# Mutations in a nanobody designed against a phage head closure protein

The target is a phage head closure protein from Latilactobacillus.

Target sequence: MQKQVRYSPSDFNNVFWFGAFESKVNPNTGVSVSTFSKKEKMHYKAQRKTINQRYALVGTALENTSIIVIRHSKLSDLYQYLKIADKTYKIIDCSIDDSNNYMTYDFLTIKESKGVN

Starting nanobody sequence: QVQLVESGGGLVQPGGSLRLSCAASGFTLSSRLMGWFRQDPGKEREFVAALNQSLGATAYADSVKGRFTISRDNAKNTLYLQMNNPKPEDTAVYYCARARTIDDYILEENYQYWGQGTQVTVSS

Here is the predicted structure of the unmutated complex.
Amino acid sequence: MQKQVRYSPSDFNNVFWFGAFESKVNPNTGVSVSTFSKKEKMHYKAQRKTINQRYALVGTALENTSIIVIRHSKLSDLYQYLKIADKTYKIIDCSIDDSNNYMTYDFLTIKESKGVN
Amino acid sequence: QVQLVESGGGLVQPGGSLRLSCAASGFTLSSRLMGWFRQDPGKEREFVAALNQSLGATAYADSVKGRFTISRDNAKNTLYLQMNNPKPEDTAVYYCARARTIDDYILEENYQYWGQGTQVTVSS
Repeated sequence: MQKQVRYSPSDFNNVFWFGAFESKVNPNTGVSVSTFSKKEKMHYKAQRKTINQRYALVGTALENTSIIVIRHSKLSDLYQYLKIADKTYKIIDCSIDDSNNYMTYDFLTIKESKGVN
Repeated sequence: QVQLVESGGGLVQPGGSLRLSCAASGFTLSSRLMGWFRQDPGKEREFVAALNQSLGATAYADSVKGRFTISRDNAKNTLYLQMNNPKPEDTAVYYCARARTIDDYILEENYQYWGQGTQVTVSS
């Protein structure tokens, strides 16, 4: 009977950036453009899981989502977006696993963001 | 620091309406499972409704389905509970809470941050 998930520090060897979309005015045209700004670098472990729902369905789509795992961070409370390499993702759920006596982990369910047109 | 502050409680007549608010600070509520619970004096706290907006997930206790609506305003980082057609049995202290996970949304034990509560009294 396995009740807790334990990761080694070396499992967190991939990099992403927490960040946000910011409006910047092009000085030549005066047009505002929404651009992703990288803010905080984090290490993560990739993990794929289907999230089972006990809610009444409200048209929620879980296809094309991924789960990444990080050590618990206050940054998960502050950001709605992250970037991995050249792709931007929206954080659609943040769940906490504190069943391990020694470590607390955040499970971030993410979906590639199409951005703002 | 995570904080939740409820407001909007009070006296309401049966068949009327009331909207409760929960102002959240220290986190963005849209990607977290948020819930409303209620407690009668001398009874256990019971589940009312839950929402994770980014996931598009909602759930309601059977006793309030069709009458109560959970929603949010992202600009104000505020969660709402719209109470339509309240009944005397809806009289309780109502609490806003943030969950650890989406899997156990009914269980009080899955919620780690709580507001102070706001009293709703439906006249009998």

All structures and effects described here are computed predictions, and none has been confirmed by experiment.

## I102N

The first candidate carries I102N in CDR3, and computed binding goes down sharply. In the starting design, binder I102 rests against target Y55, whereas the asparagine variant cannot be placed on the target with confidence. Asparagine is close to isoleucine in size but polar, so the likely cost is the loss of hydrophobic contact with the tyrosine ring. The starting design remains the current lead.

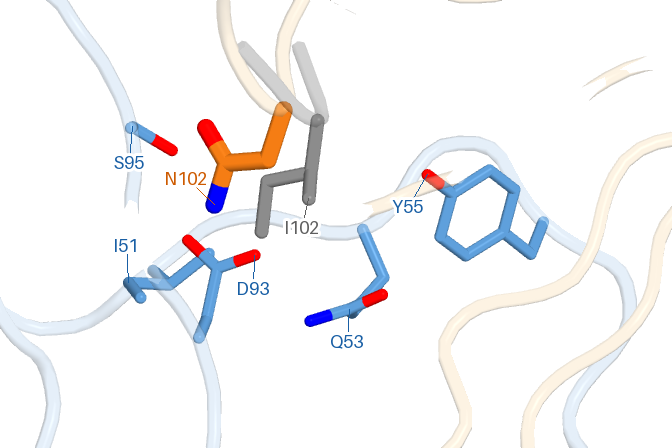
I102N is overlaid on the earlier design's pose, with the old side chain in gray, the new one in orange and target I51, Q53, Y55, D93 and S95 in blue. Dashes in these pictures mark polar contacts in a single prediction; the text goes by what most predictions agree on, which may be fewer bonds.

## Y105W

Y105W, also in CDR3, is predicted to be highly damaging. Binder Y105 has no consistent target partner in the current lead, yet tryptophan leaves the complex without a reliable arrangement. The contacts do not explain this result, although the larger ring might disturb the shape of the loop. Tyrosine is retained.

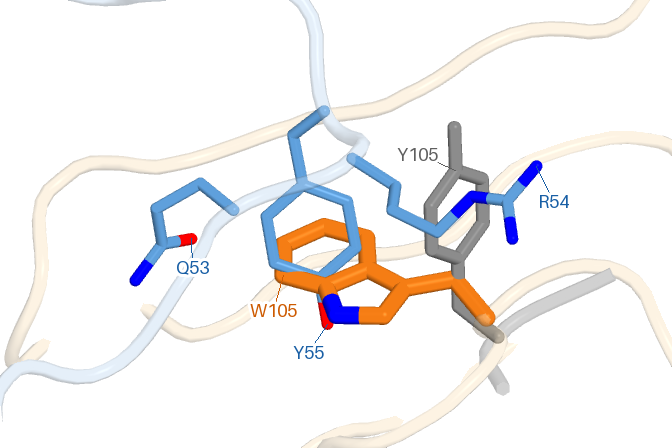
Y105W is overlaid on the earlier design's pose, with target Q53, R54 and Y55.

## F27I

The CDR1 mutation F27I is predicted to diminish binding. Binder F27 lies against target D77, and with isoleucine the nanobody's position becomes uncertain. Both side chains are hydrophobic, which suggests that the reach or flat face of the ring matters here. The mutation is dropped.

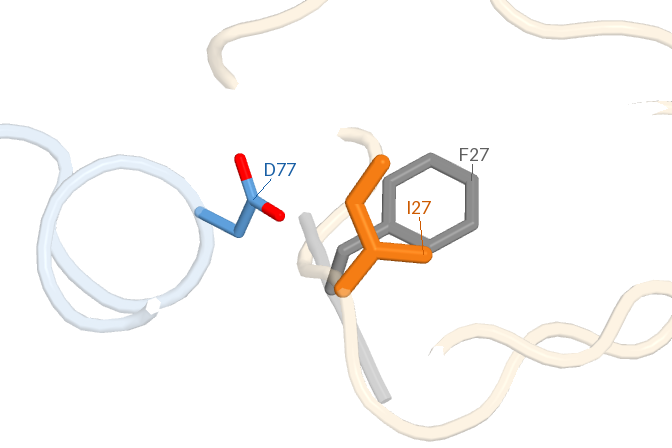
F27I is shown beside target D77.

## S54N

With S54N in CDR2, computed binding goes up. Binder S54 touches target I92, and asparagine keeps that contact while adding a hydrogen bond to the backbone of target I91. The longer amide side chain appears to reach a main-chain group on this target strand that the short serine does not. This candidate becomes the current lead.

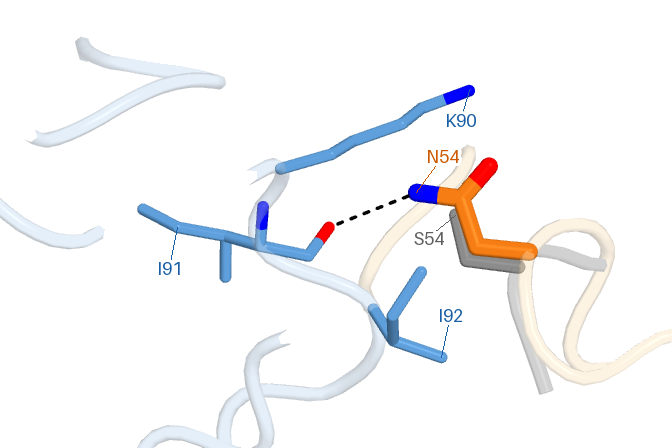
S54N is shown with target K90, I91 and I92.

## Q112N

Q112N in CDR3 is predicted to be tolerated, with essentially no change in binding. Binder Q112 only grazes target I96 and D98, and the shorter asparagine grazes I96 alone. Such marginal contacts probably contribute little with either amide. The current lead keeps Q112.

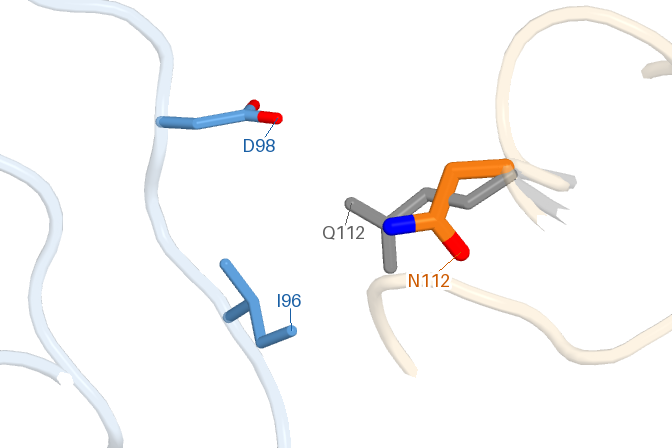
Q112N is shown near target I96 and D98.

## R32G

Computed binding falls steeply with the CDR1 mutation R32G. In the current lead, binder R32 forms a salt bridge with target D77, lies against target C94 and donates a hydrogen bond to the C94 backbone. The glycine variant has no dependable placement. Glycine offers no side chain for these interactions and may also loosen the loop, either of which could explain the loss. Arginine stays.

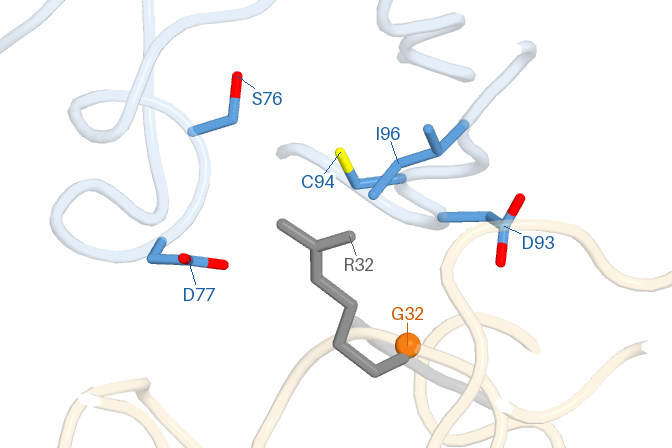
R32G is overlaid on the earlier design's pose, among target S76, D77, D93, C94 and I96.

## S31A/L33R/N54D/L55E

The combination S31A/L33R/N54D/L55E, spanning CDR1 and CDR2, is predicted to diminish binding greatly. In the current lead, binder S31 touches target I91 and shares a main-chain hydrogen bond with target C94, while binder L33 skims target L57 and D93. Binder N54 bonds to the target I91 backbone, and binder L55 sits against target L62 and I92.

The candidate's binding geometry is unresolved. Placing carboxylates beside a hydrophobic patch and near acidic target D93 is plausibly unfavorable, but no single mutation can be blamed. None is carried forward.

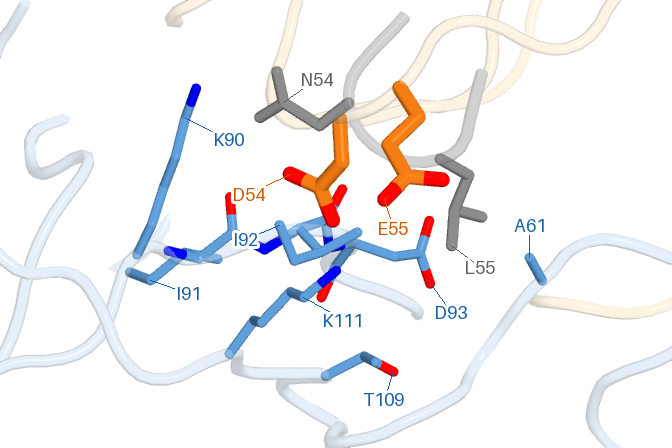
L55E and N54D are overlaid on the earlier design's pose, with target residues including A61, K90, I91, I92 and D93.

## T28I

T28I in CDR1 is predicted to boost binding. In the current lead, binder T28 contacts target Q80. Isoleucine extends across target L78, Y79 and Q80, and its backbone forms a hydrogen bond with the backbone of target D77, as threonine's does in the starting design. Elsewhere, binder S30 regains a hydrogen bond to target Q80, and binder A57 comes into contact with target V58.

The larger nonpolar side chain probably covers this surface more fully and may help seat the neighboring residues. The current lead now carries T28I/S54N.

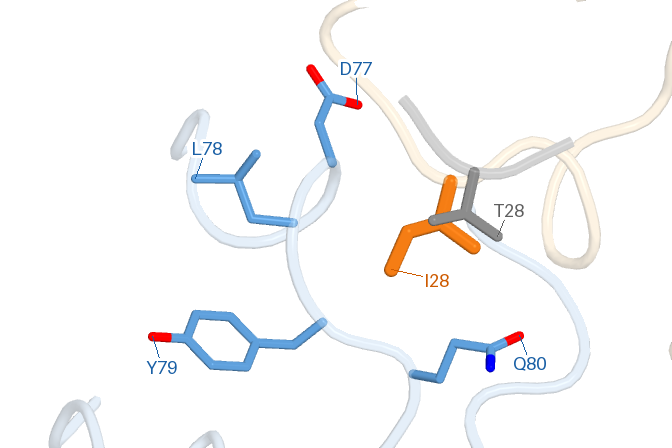
T28I is shown with target D77, L78, Y79 and Q80.

## S30R/N54Y/L55I/Y105M

S30R/N54Y/L55I/Y105M alters all three CDRs and is predicted to be severely damaging. Beforehand, binder S30 and N54 form hydrogen bonds with target Q80 and the target I91 backbone, respectively. Binder L55 nestles among target V58, L62, I92 and D93, and binder Y105 now meets target L57.

No trustworthy complex emerges for the candidate. Bulky arginine and tyrosine may fit poorly where small polar residues make hydrogen bonds, though their effects cannot be separated from those of L55I and Y105M. The current lead stands.

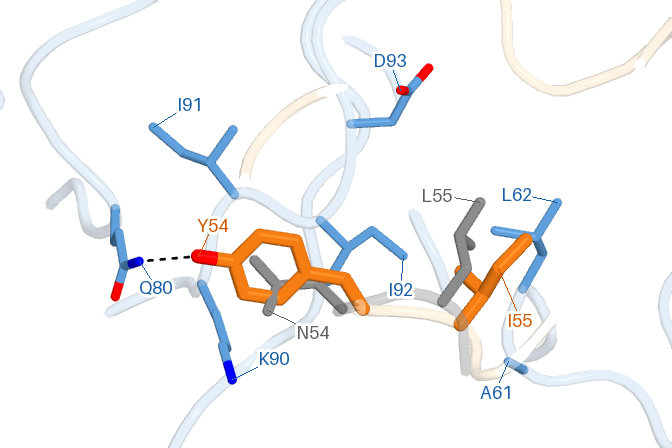
N54Y and L55I are shown with target A61, L62, Q80 and K90 through D93.

## F27Y/N54S/Y105L/Q112N

With F27Y/N54S/Y105L/Q112N, computed binding goes down markedly. The mutations affect binder F27 against target D77, binder N54 at target I91 and I92, binder Y105 against target L57, and the peripheral binder Q112. The new arrangement is too uncertain for contacts to be assigned.

N54S reverses an earlier gain and probably contributes, whereas Q112N is neutral when tested alone. The roles of F27Y and Y105L are not isolated, and the whole set is discarded.

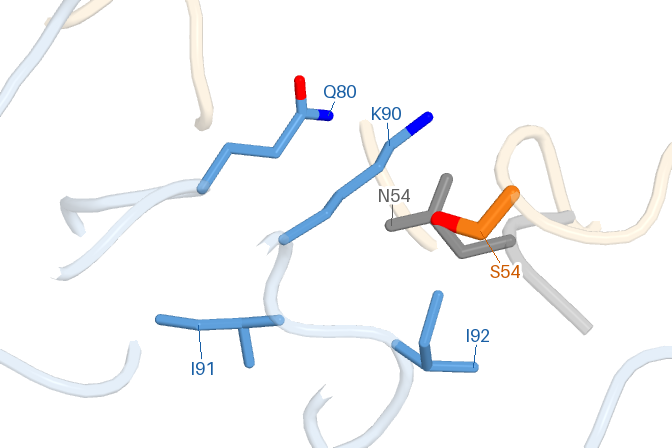
N54S is shown with target Q80, K90, I91 and I92.

## I28D/R32K/A57D/A59P

The candidate I28D/R32K/A57D/A59P, mutated in CDR1 and CDR2, shows a large drop in computed binding. In the current lead, binder I28 covers target L78 through Q80, and binder R32 links target D77 and C94. Binder A57 touches target L57 and V58, while binder A59 just brushes target L57.

The variant does not settle convincingly on the target. Aspartates bring charge to largely nonpolar contacts, lysine lacks arginine's spread of hydrogen bond donors, and proline constrains the backbone. Any of these could contribute, and none is adopted.

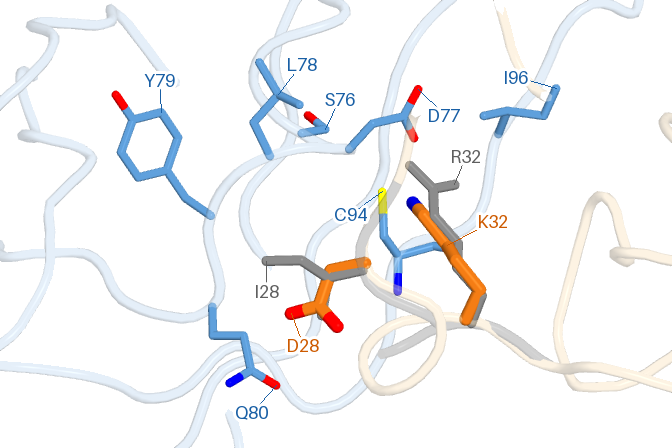
R32K and I28D are overlaid on the earlier design's pose, with target S76 through Q80, C94 and I96.

## N54R

N54R in CDR2 is predicted to be strongly damaging. Like asparagine, the binder's new arginine touches target I92 and bonds to the target I91 backbone. It also adds a hydrogen bond to target Q80 and lies against target Q80 and K90. However, its positive charge sits close to that of K90, and binder A57 loses contact with target V58.

Charge repulsion, perhaps with a shift of the loop, seems to outweigh the additions, so more contacts need not mean better predicted binding. The current lead keeps N54.

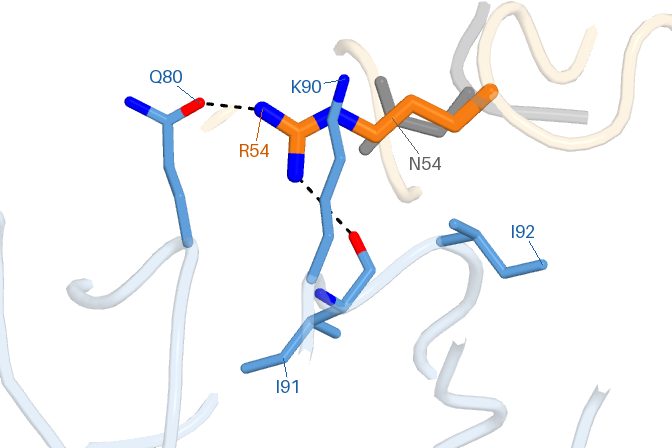
N54R is shown with target Q80, K90, I91 and I92.

## Q53A

Q53A in CDR2 leaves computed binding about level. Neither glutamine nor alanine at this binder position makes a persistent contact with the target, which probably explains why the shortening is tolerated. The mutation is not carried forward.

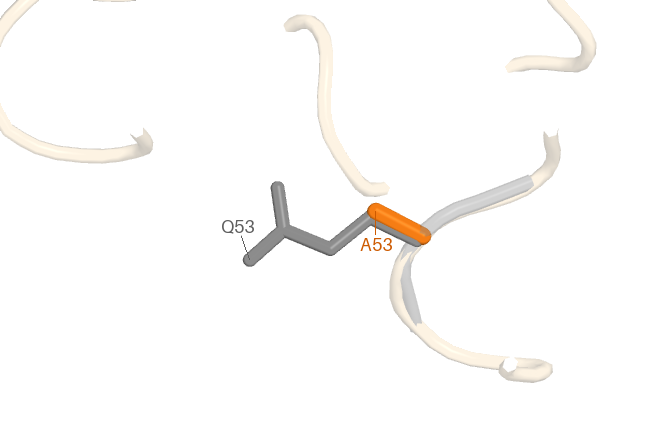
Q53A is shown with no target residue near enough to be drawn.

## S31I/N52H/D103E/Q112N

S31I/N52H/D103E/Q112N, spread over all three CDRs, is predicted to be advantageous. Binder I31 preserves serine's contact with target I91 and its main-chain bond with target C94. Binder H52 keeps asparagine's hydrogen bond to target D93 and also presses against that residue. Where binder D103 only skims target A56, the longer E103 lies against target R54 and Y55. Binder N112 remains marginal, near target I96.

Binder N54 also gains a hydrogen bond to the target I92 backbone, while binder A57 and T101 lose their contacts with target V58 and S95, respectively. Given the earlier neutral result for Q112N, the gain probably arises among the other three mutations, but none can be credited individually. All four enter the current lead.

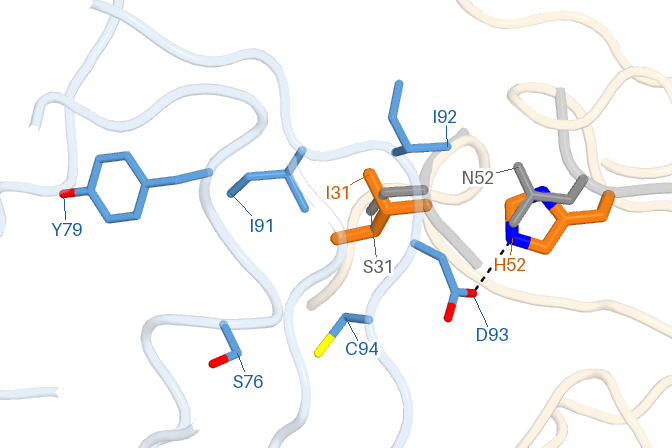
S31I and N52H are shown with target S76, Y79 and I91 through C94.

## I31M/R32M/R98P/R100M

I31M/R32M/R98P/R100M, in CDR1 and CDR3, sends computed binding far down. In the current lead, binder I31 engages target I91 and C94, and binder R32 and R98 form salt bridges with target D77. Binder R100 pairs with target D98 and shares a main-chain hydrogen bond with target I96.

The candidate cannot be positioned reliably. Removing the positive partners of these aspartates is a likely cause, although proline may also distort CDR3 and the individual effects are unknown. The current lead is unchanged.

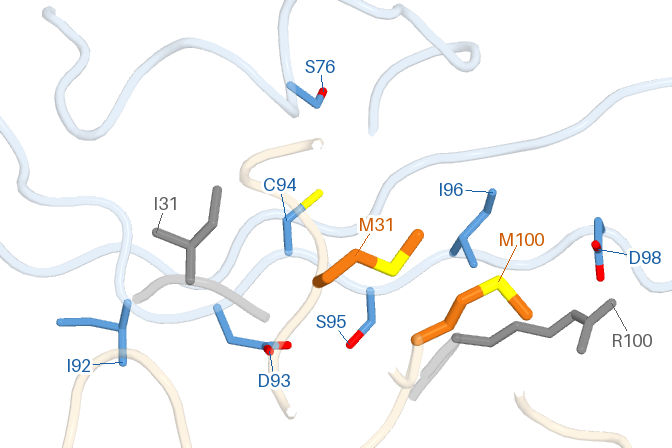
I31M and R100M are overlaid on the earlier design's pose, with target S76, I92 through I96 and D98.

## Final design: T28I/S31I/N52H/S54N/D103E/Q112N

The best design combines S54N, T28I and S31I/N52H/D103E/Q112N. Its predicted binding is far better than that of the starting nanobody, and its interface is modelled with moderate confidence.

Final sequence: QVQLVESGGGLVQPGGSLRLSCAASGFILSIRLMGWFRQDPGKEREFVAALHQNLGATAYADSVKGRFTISRDNAKNTLYLQMNNPKPEDTAVYYCARARTIEDYILEENYNYWGQGTQVTVSS

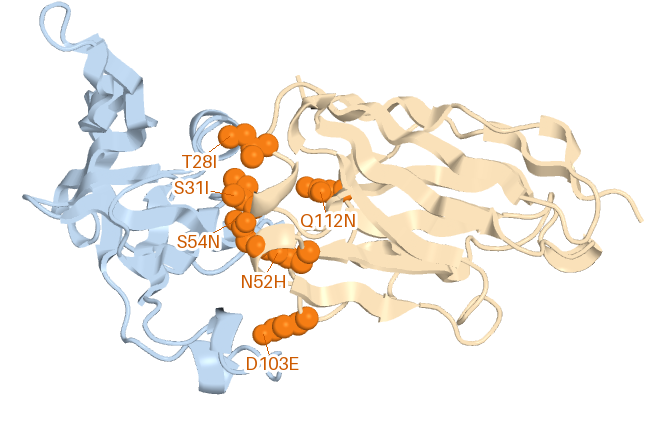
The final complex is shown with the target in pale blue, the binder in pale orange and the side chains that differ from the start as orange spheres.

## What the predictions favor

The predictions favor a binder that follows the target strand from I91 to I96 with backbone hydrogen bonds and offers positive charge to the nearby aspartates. Binder R32 and R98 meet target D77, and binder R100 meets target D98, although only R32 is tested alone.

Nonpolar contacts surround this core. The preferred binder residues are phenylalanine at 27, isoleucine at 28 against target L78 through Q80, and isoleucine at 102 against target Y55. Binder position 54 does best with a compact, neutral amide that reaches the target backbone. Binder I31, H52 and E103 are supported only as a group, and binder S30 and L55 make contacts whose separate value is untested. Binder positions 53 and 112 tolerate the shorter side chains tried.

The predictions argue against stripping the binder's interface arginines, placing positive charge beside target K90, making binder position 102 polar, replacing the ring of binder F27 with isoleucine, or enlarging binder Y105 to tryptophan. Acidic residues facing the target's hydrophobic patches also appear unfavorable, though that evidence comes only from combined mutations.